# Mutating a minibinder against a halobacterial luciferase domain-containing protein

The target was a luciferase domain-containing protein from Halobacteria.

Target sequence, possibly a single domain: MSSTTPSREQLVDELTATVATWPGIEVAPHRFEGSEFTLGPREVGHVHRFGILDINYPRRLRDTLIDEGRTGEHHVVPDSGWTTFRIRTGADLEPARWLLRLSYLYHVATLRRRPELAGVVGDVDVEGELDAMSPSPRVRESFDRVLD

Starting minibinder sequence: MTPYERFLAAKKEWLEDGEREFKAFLASYGLSRADFADEDDYENQLYRMASKTGDVTEPYRAYKASR

Folding the sequences together gives this model.
């Protein structure tokens, strides 16, 4: 028996289950039977059951990721910090996770700058994880303001 | 109005509707616009709340088709 061709819905469920384990992440319903990934008062991104993954970045990081071909303009608000990545096959899960983790690390670092919210995000080693993700110099540089 | 101007007007209205909810949401965390790094940061997070109440897909498509 083979289950070697997961549906788009199964891929979305797998991504969602992974993201749900991240410190401070809460998963909430989103339209189109999707899931929204929040970190306290901030949204990291959301995914629709049809495999549309919308991710929130600061504008310069968004521009860099698009220039480098890692993701695309948001399907409705292209002049913003939001991007759209399409999950179609299992090969898209690791790029999707990488993109979401990048956004997550940015929002962790941002929230951590407010002492009253630091407890929400715990002890995530933002700089160490970012370096381990092998970002381009431009992507790495986009974190300078929030890492001190 | 051009299709681009129609899109911008629809986007403005969409964000105004969403901002009322966003401000209430922020207040539940003791936050306001002043707690964001800049206008882009605020607007990007406002899109979260606005997306729950509507969208501007139709006027955006019309604008793209007109180019």
């Amino acid at each position: 028996m083979s289950s070697t061709t997961p549906s788009r819905e199964q891929l979305v469920d797998e991504l969602t289950a992974t993201v749900a384990t991240w410190p401070g992440i809460e998963v909430a319903p989103h339209r189109f039977e999707g899931s929204e990934f929040t970190l306290g008062p901030r949204e990291v991104g959301h995914v629709h059951r049809f495999g549309i993954l919308d991710i929130n970045y600061p504008r310069r990081l968004r521009d860099t990721l698009i220039d480098e071909g890692r993701t695309g303009e948001h399907h409705v608000v292209p002049d913003s910090g939001w991007t759209t990545f399409r999950i179609r096959t299992g090969a898209d899960l690791e790029p999707a996770r990488w993109l979401l983790r990048l956004s997550y690390l940015y929002h962790v670092a941002t929230l951590r700058r407010r002492p009253e919210l630091a407890g929400v995000v715990g002890d995530v080693d933002v700089e160490g994880e970012l370096d381990a993700m092998s970002p381009s110099p431009r992507v790495r540089e986009s974190f300078d303001r929030v890492l001190d | 109005m051009t299709p681009y101007e129609r899109f911008l007007a629809a986007k403005k209205e969409w964000l105004e509707d969403g901002e009322r909810e966003f401000k209430a949401f922020l207040a539940s965390y003791g936050l306001s616009r002043a707690d964001f790094a800049d206008e882009d940061d605020y607007e990007n997070q406002l899109y979260r709340m606005a997306s729950k109440t509507g969208d501007v897909t139709e006027p955006y498509r019309a604008y793209k088709a007109s180019r």

All structures and binding effects here were computed rather than measured, so they may be mistaken.

## 1. G54Y

With G54Y applied, predicted binding was roughly maintained, and the starting design remained the incumbent, the best so far. The binder's G54 lay in a loop without lasting target contact. The variant could not be placed reliably, so the tyrosine's role stayed unclear.

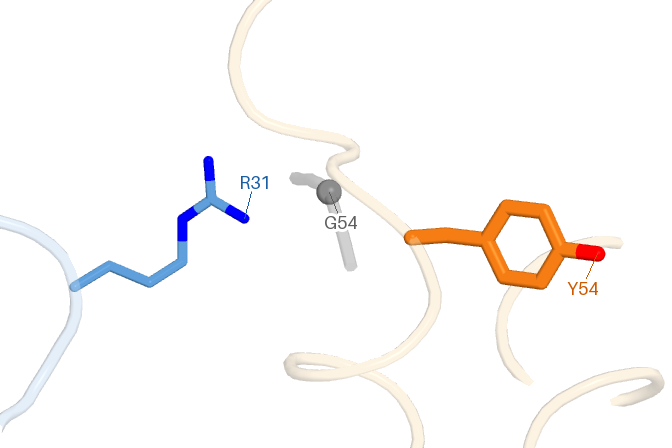
G54Y beside target R31, with the old residue in gray, the new in orange and the target's in blue. In every panel, a dashed line is a polar contact in that particular model; a bond that most other predictions lack is treated as absent in the text.

## 2. Y29I

The Y29I form was predicted to perform worse than the incumbent. In binder helix 1, Y29 had rested against target G40 and P41 and hydrogen-bonded to the G40 backbone. The shorter, β-branched isoleucine may have fitted poorly, but an uncertain pose left the cause open.

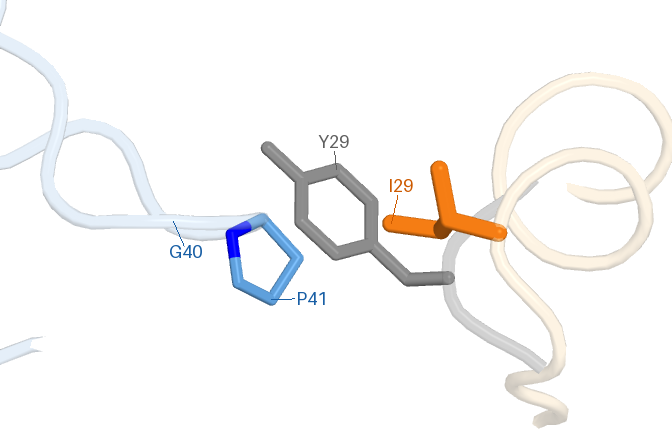
Y29I with target G40 and P41.

## 3. R48Y

When R48Y was applied, binding was expected to persist largely unchanged. In binder helix 2, R48 had formed a salt bridge with target E36, hydrogen-bonded to the P41 backbone and leaned on E43. Tyrosine lay against target T38 and E43, while the backbone of binder D35 gained a hydrogen bond to target R114. These contacts may have offset the lost polar ones.

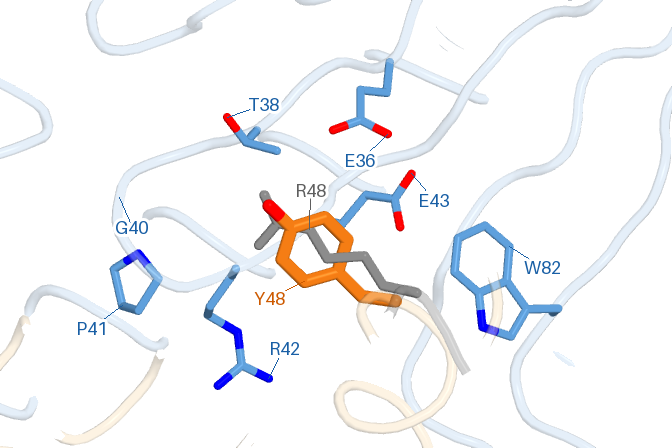
R48Y with target E36, T38, P41, E43 and their neighbors.

## 4. N44M

Binding was computed for N44M, and the mutation hurt it. The binder's N44, in helix 2, had hydrogen-bonded through its backbone to target N56 and W82, and through its side chain to the G81 backbone. Methionine is longer and lacks the amide, which may have disturbed this network, although its placement was unreliable.

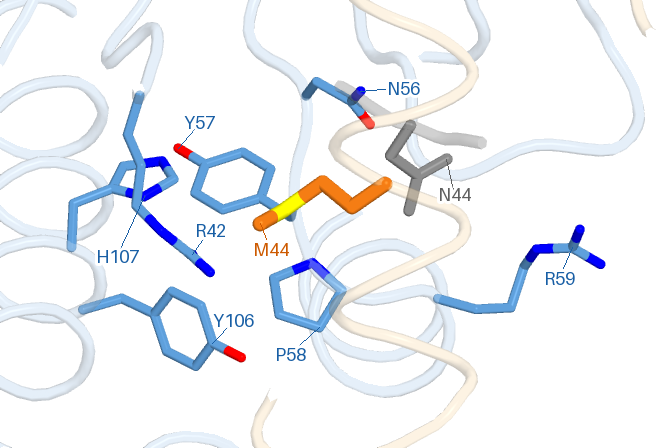
N44M among target residues including R42, N56, Y57 and H107.

## 5. Y47Q

When we introduced Y47Q, what we saw was steady predicted binding. The ring of Y47, in binder helix 2, had covered target V77, S80 and W82. Glutamine hydrogen-bonded to W82 instead, and binder K11 and Q45 gained hydrogen bonds to the target's D79 backbone and N56, respectively. Polar contacts apparently compensated for the lost packing.

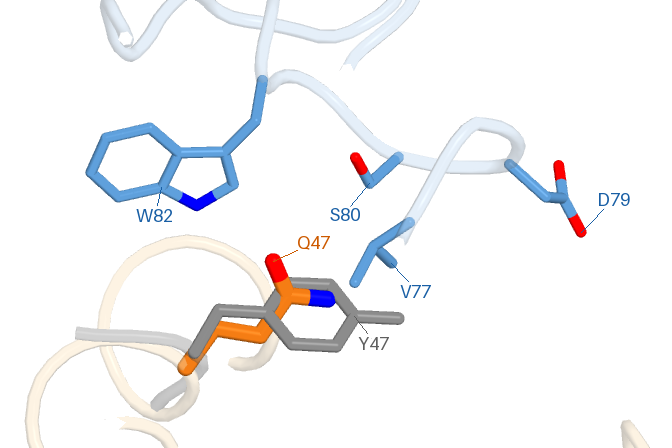
Y47Q with target V77, D79, S80 and W82.

## 6. Q45F

Modeling suggested that, upon Q45F, the binder lost affinity. Its Q45, in helix 2, had lain along target R42 and hydrogen-bonded to the E43 backbone. Phenylalanine cannot make that bond and adds bulk. Either could have mattered, but no dependable pose emerged.

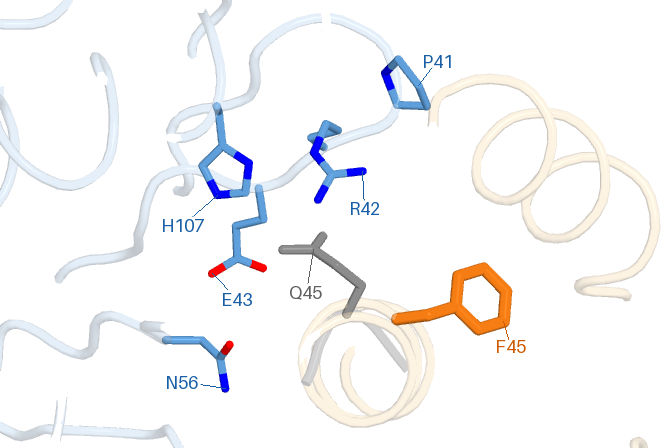
Q45F with target P41, R42, E43, N56 and H107.

## 7. S51F

With S51F applied, predicted binding was greatly enhanced, and this variant became the incumbent. In binder helix 2, S51 had only grazed target H30 and R31. Phenylalanine nestled among target H46, H74, V77 and W82, and its backbone hydrogen-bonded to R31. Filling this largely aromatic pocket with a nonpolar ring probably outweighed the loss of the salt bridge between binder D38 and target R145.

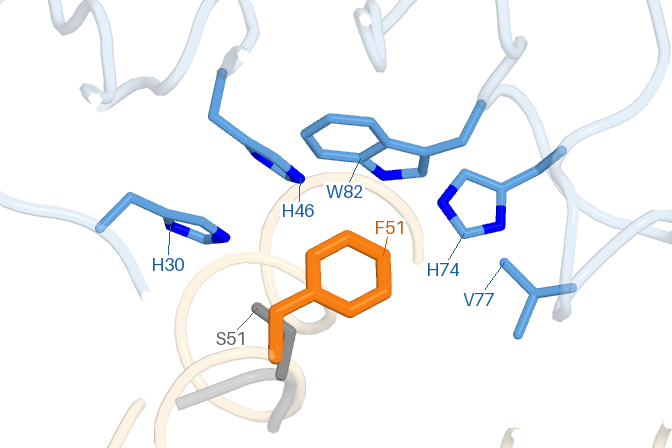
S51F with target H30, H46, H74, V77 and W82.

## 8. Y29R

In the predictions, the Y29R form performed on a par with the S51F incumbent and was not retained. Arginine gave up the tyrosine's contacts with target G40 and P41 and found no stable partner. Binder D40 gained a hydrogen bond to the target's R59 backbone, perhaps balancing the loss.

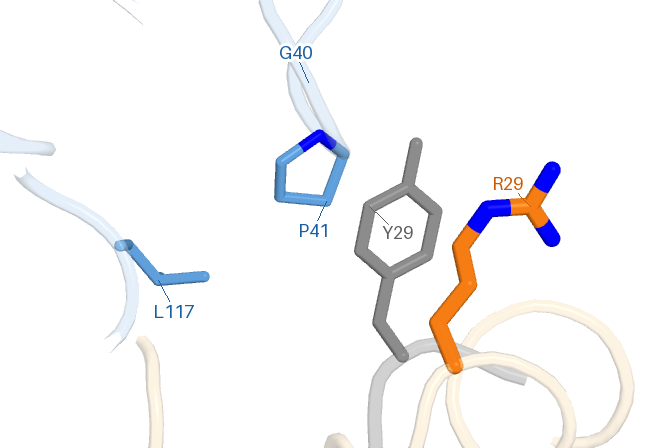
Y29R with target G40, P41 and L117.

## 9. F51Y

When F51Y was applied, binding was expected to weaken. Tyrosine lost the close fit against target H46, H74, V77 and W82, merely brushing R31, H74 and V76. Binder Y47 and Y60 also lost their packing against target S80 and P78, respectively, and gains elsewhere did not make up the difference. The pocket seemingly had no suitable place for the added hydroxyl, which needs both room and a polar partner.

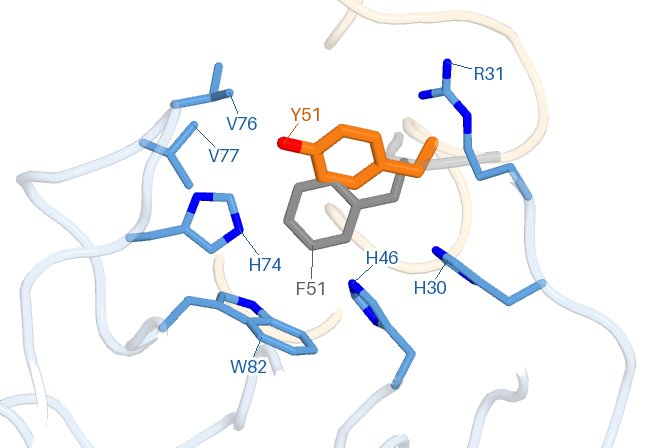
F51Y among target residues including R31, H46, H74, V76 and W82.

## 10. Q45M

Binding was modeled for Q45M, which hurt it severely. Methionine is close to glutamine in size but cannot donate a hydrogen bond to the target's E43 backbone. Together with Q45F, this suggested a need for the amide, although the variant's structure was too uncertain to confirm it.

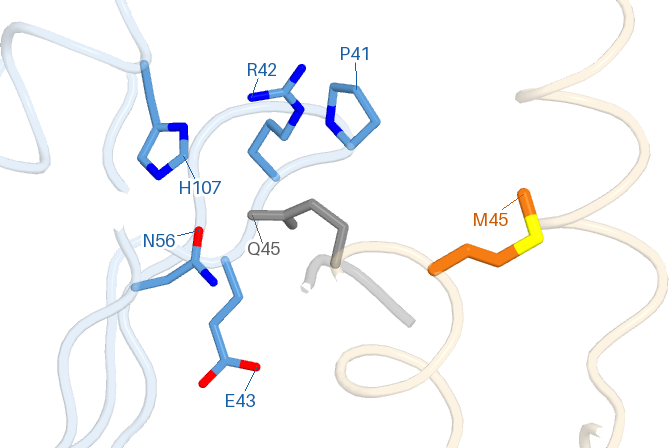
Q45M with target P41, R42, E43, N56 and H107.

## 11. D35N

Introducing D35N gave steady predicted binding. The binder's loop residue D35 had both lain against target R114 and formed a salt bridge with it. Neutral asparagine kept only the packing, implying that this charge pair contributed little.

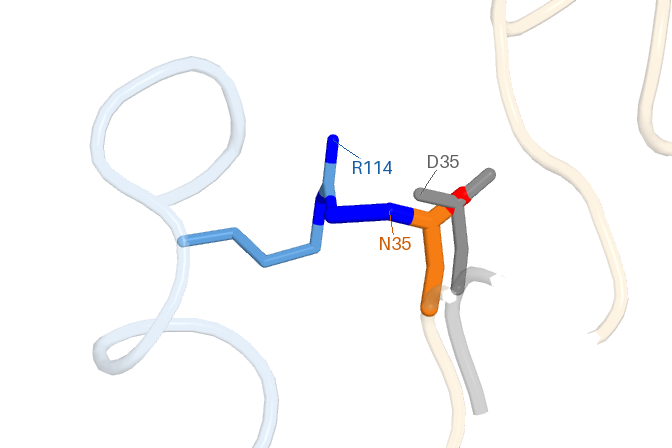
D35N with target R114.

## 12. D41Q

Modeling indicated that D41Q cost the binder affinity. Its D41, in helix 2, had formed a salt bridge with target R42, whereas glutamine hydrogen-bonded to target N56 and the Y57 backbone. Binder F36 and D38 took up contacts with R42, but binder D35 came near the like-charged target E116, and binder G54 lost a backbone hydrogen bond to target R31. Either the lost charge or this wider rearrangement could have been responsible.

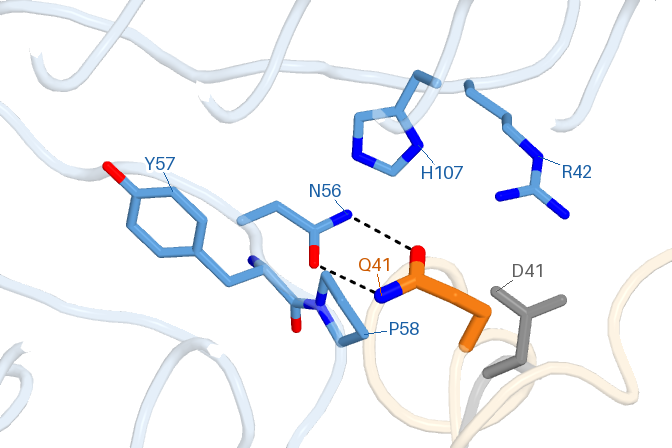
D41Q with target R42, N56, Y57, P58 and H107.

## 13. T57S

With T57S applied, modeled binding was maintained. At this position in binder helix 3, threonine and serine both just skimmed target V76, so the removed methyl group probably did little.

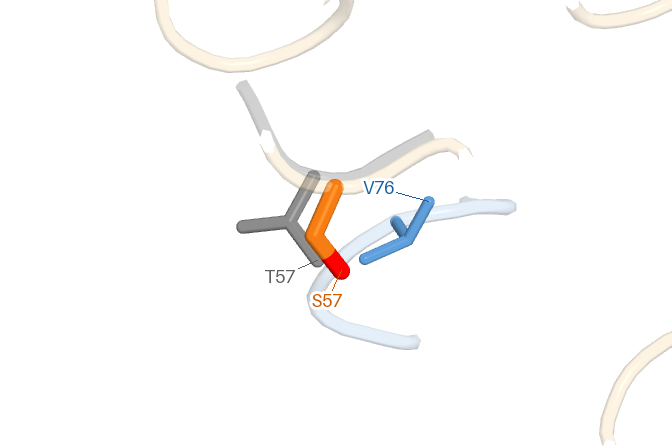
T57S with target V76.

## 14. F36V

The F36V form was predicted to perform far worse than the incumbent. The binder's loop residue F36 had made only glancing contact with target R42. Valine made no lasting contact, and the binder adopted a different pose. Direct contacts did not explain so large a loss; the ring may have supported the binder's own shape ahead of helix 2.

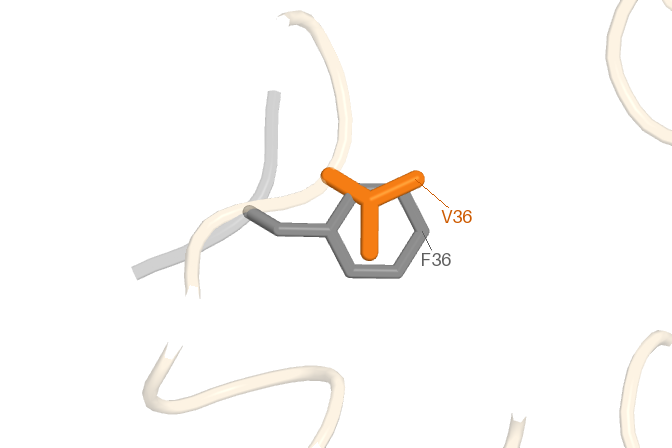
F36V with the old binder laid onto the new pose, and no target residue close enough to draw.

## 15. F7Y

When F7Y was applied, binding was expected to strengthen, and F7Y/S51F became the incumbent. In binder helix 1, F7 had scarcely reached target V76. Tyrosine hydrogen-bonded to that residue's backbone, a plausible source of the gain, since loops often leave backbone groups available to a hydroxyl. Elsewhere, binder D38 regained its salt bridge with target R145 and binder N44 its backbone bond to target N56, while binder Y29 lost its bond to target G40.

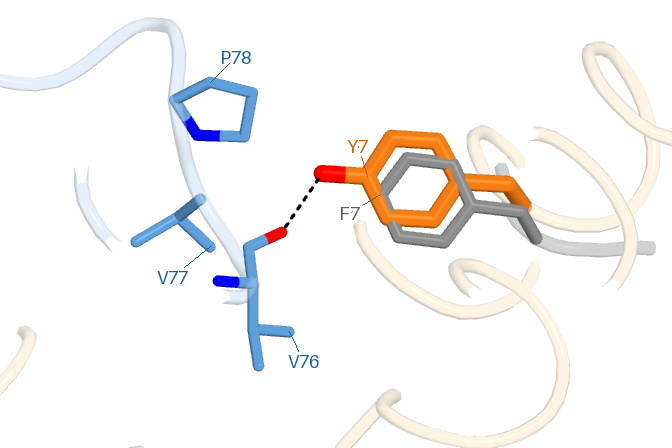
F7Y with target V76, V77 and P78.

## 16. Y29R

Binding was computed for Y29R on the F7Y/S51F background, where it helped and was carried forward. Here binder Y29 had only rested on target G40 and P41, without a hydrogen bond, so replacing it may have cost less than before. Arginine again held no stable contact. Binder Q45 gained a hydrogen bond to target N56, while binder G54 lost one to target R31. The benefit may have been indirect, but the contacts did not settle this.

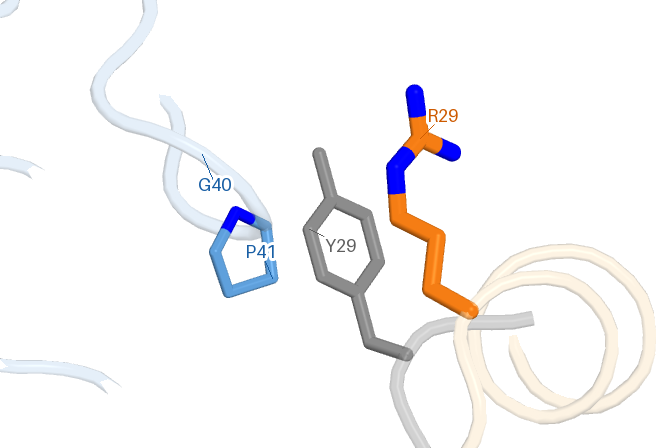
Y29R with target G40 and P41.

## 17. Q45M

When we introduced Q45M into this incumbent, we saw looser predicted binding. Methionine lay against target R42 and E43 but lost the glutamine's hydrogen bonds to N56 and the E43 backbone. Packing alone apparently could not replace the amide, in keeping with the earlier variants here.

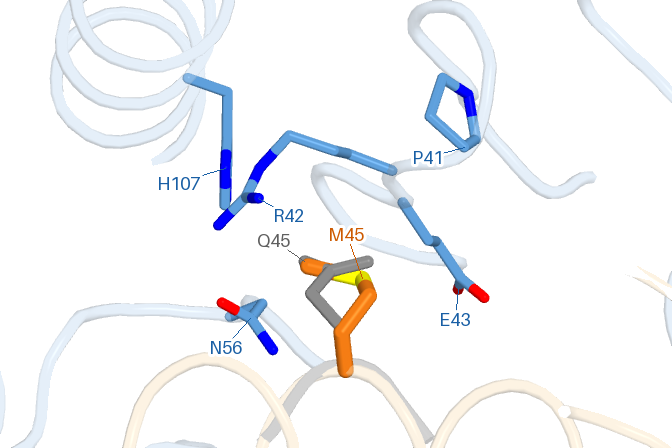
Q45M with target P41, R42, E43, N56 and H107.

## What the predictions favor against this target

The best variant overall was F7Y/Y29R/S51F, which had a confidently modeled interface and was predicted to bind far better than the start.

Its sequence: MTPYERYLAAKKEWLEDGEREFKAFLASRGLSRADFADEDDYENQLYRMAFKTGDVTEPYRAYKASR

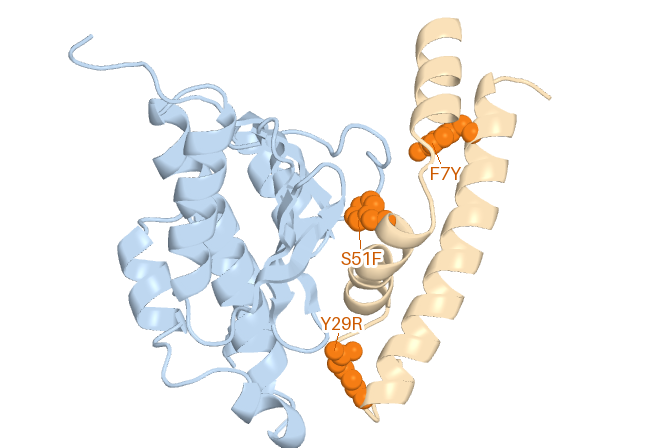
The final complex, with the target in pale blue, the binder in pale orange and the F7Y/Y29R/S51F side chains as orange spheres.

Binder helix 2 carried most of the interface. Above all, the predictions favored phenylalanine at binder position 51, against target H46, H74 and W82. Earlier in that helix they favored polar side chains: D41 facing target R42, N44 at the target's G81 backbone, and Q45 reaching target N56 and the E43 backbone.

Elsewhere in the binder, they favored tyrosine at position 7 for the target's V76 backbone, and phenylalanine at 36 despite its slight contact. Arginine at 29 helped only once Y7 was present. Positions 35, 47, 48 and 57 tolerated the replacements tried, as did 54, with less structural certainty.

The predictions argued against serine or tyrosine at binder position 51, isoleucine at 29, valine at 36 and glutamine at 41. They also disfavored hydrophobic replacements at 44 and 45, where the target appeared to want hydrogen-bonding partners.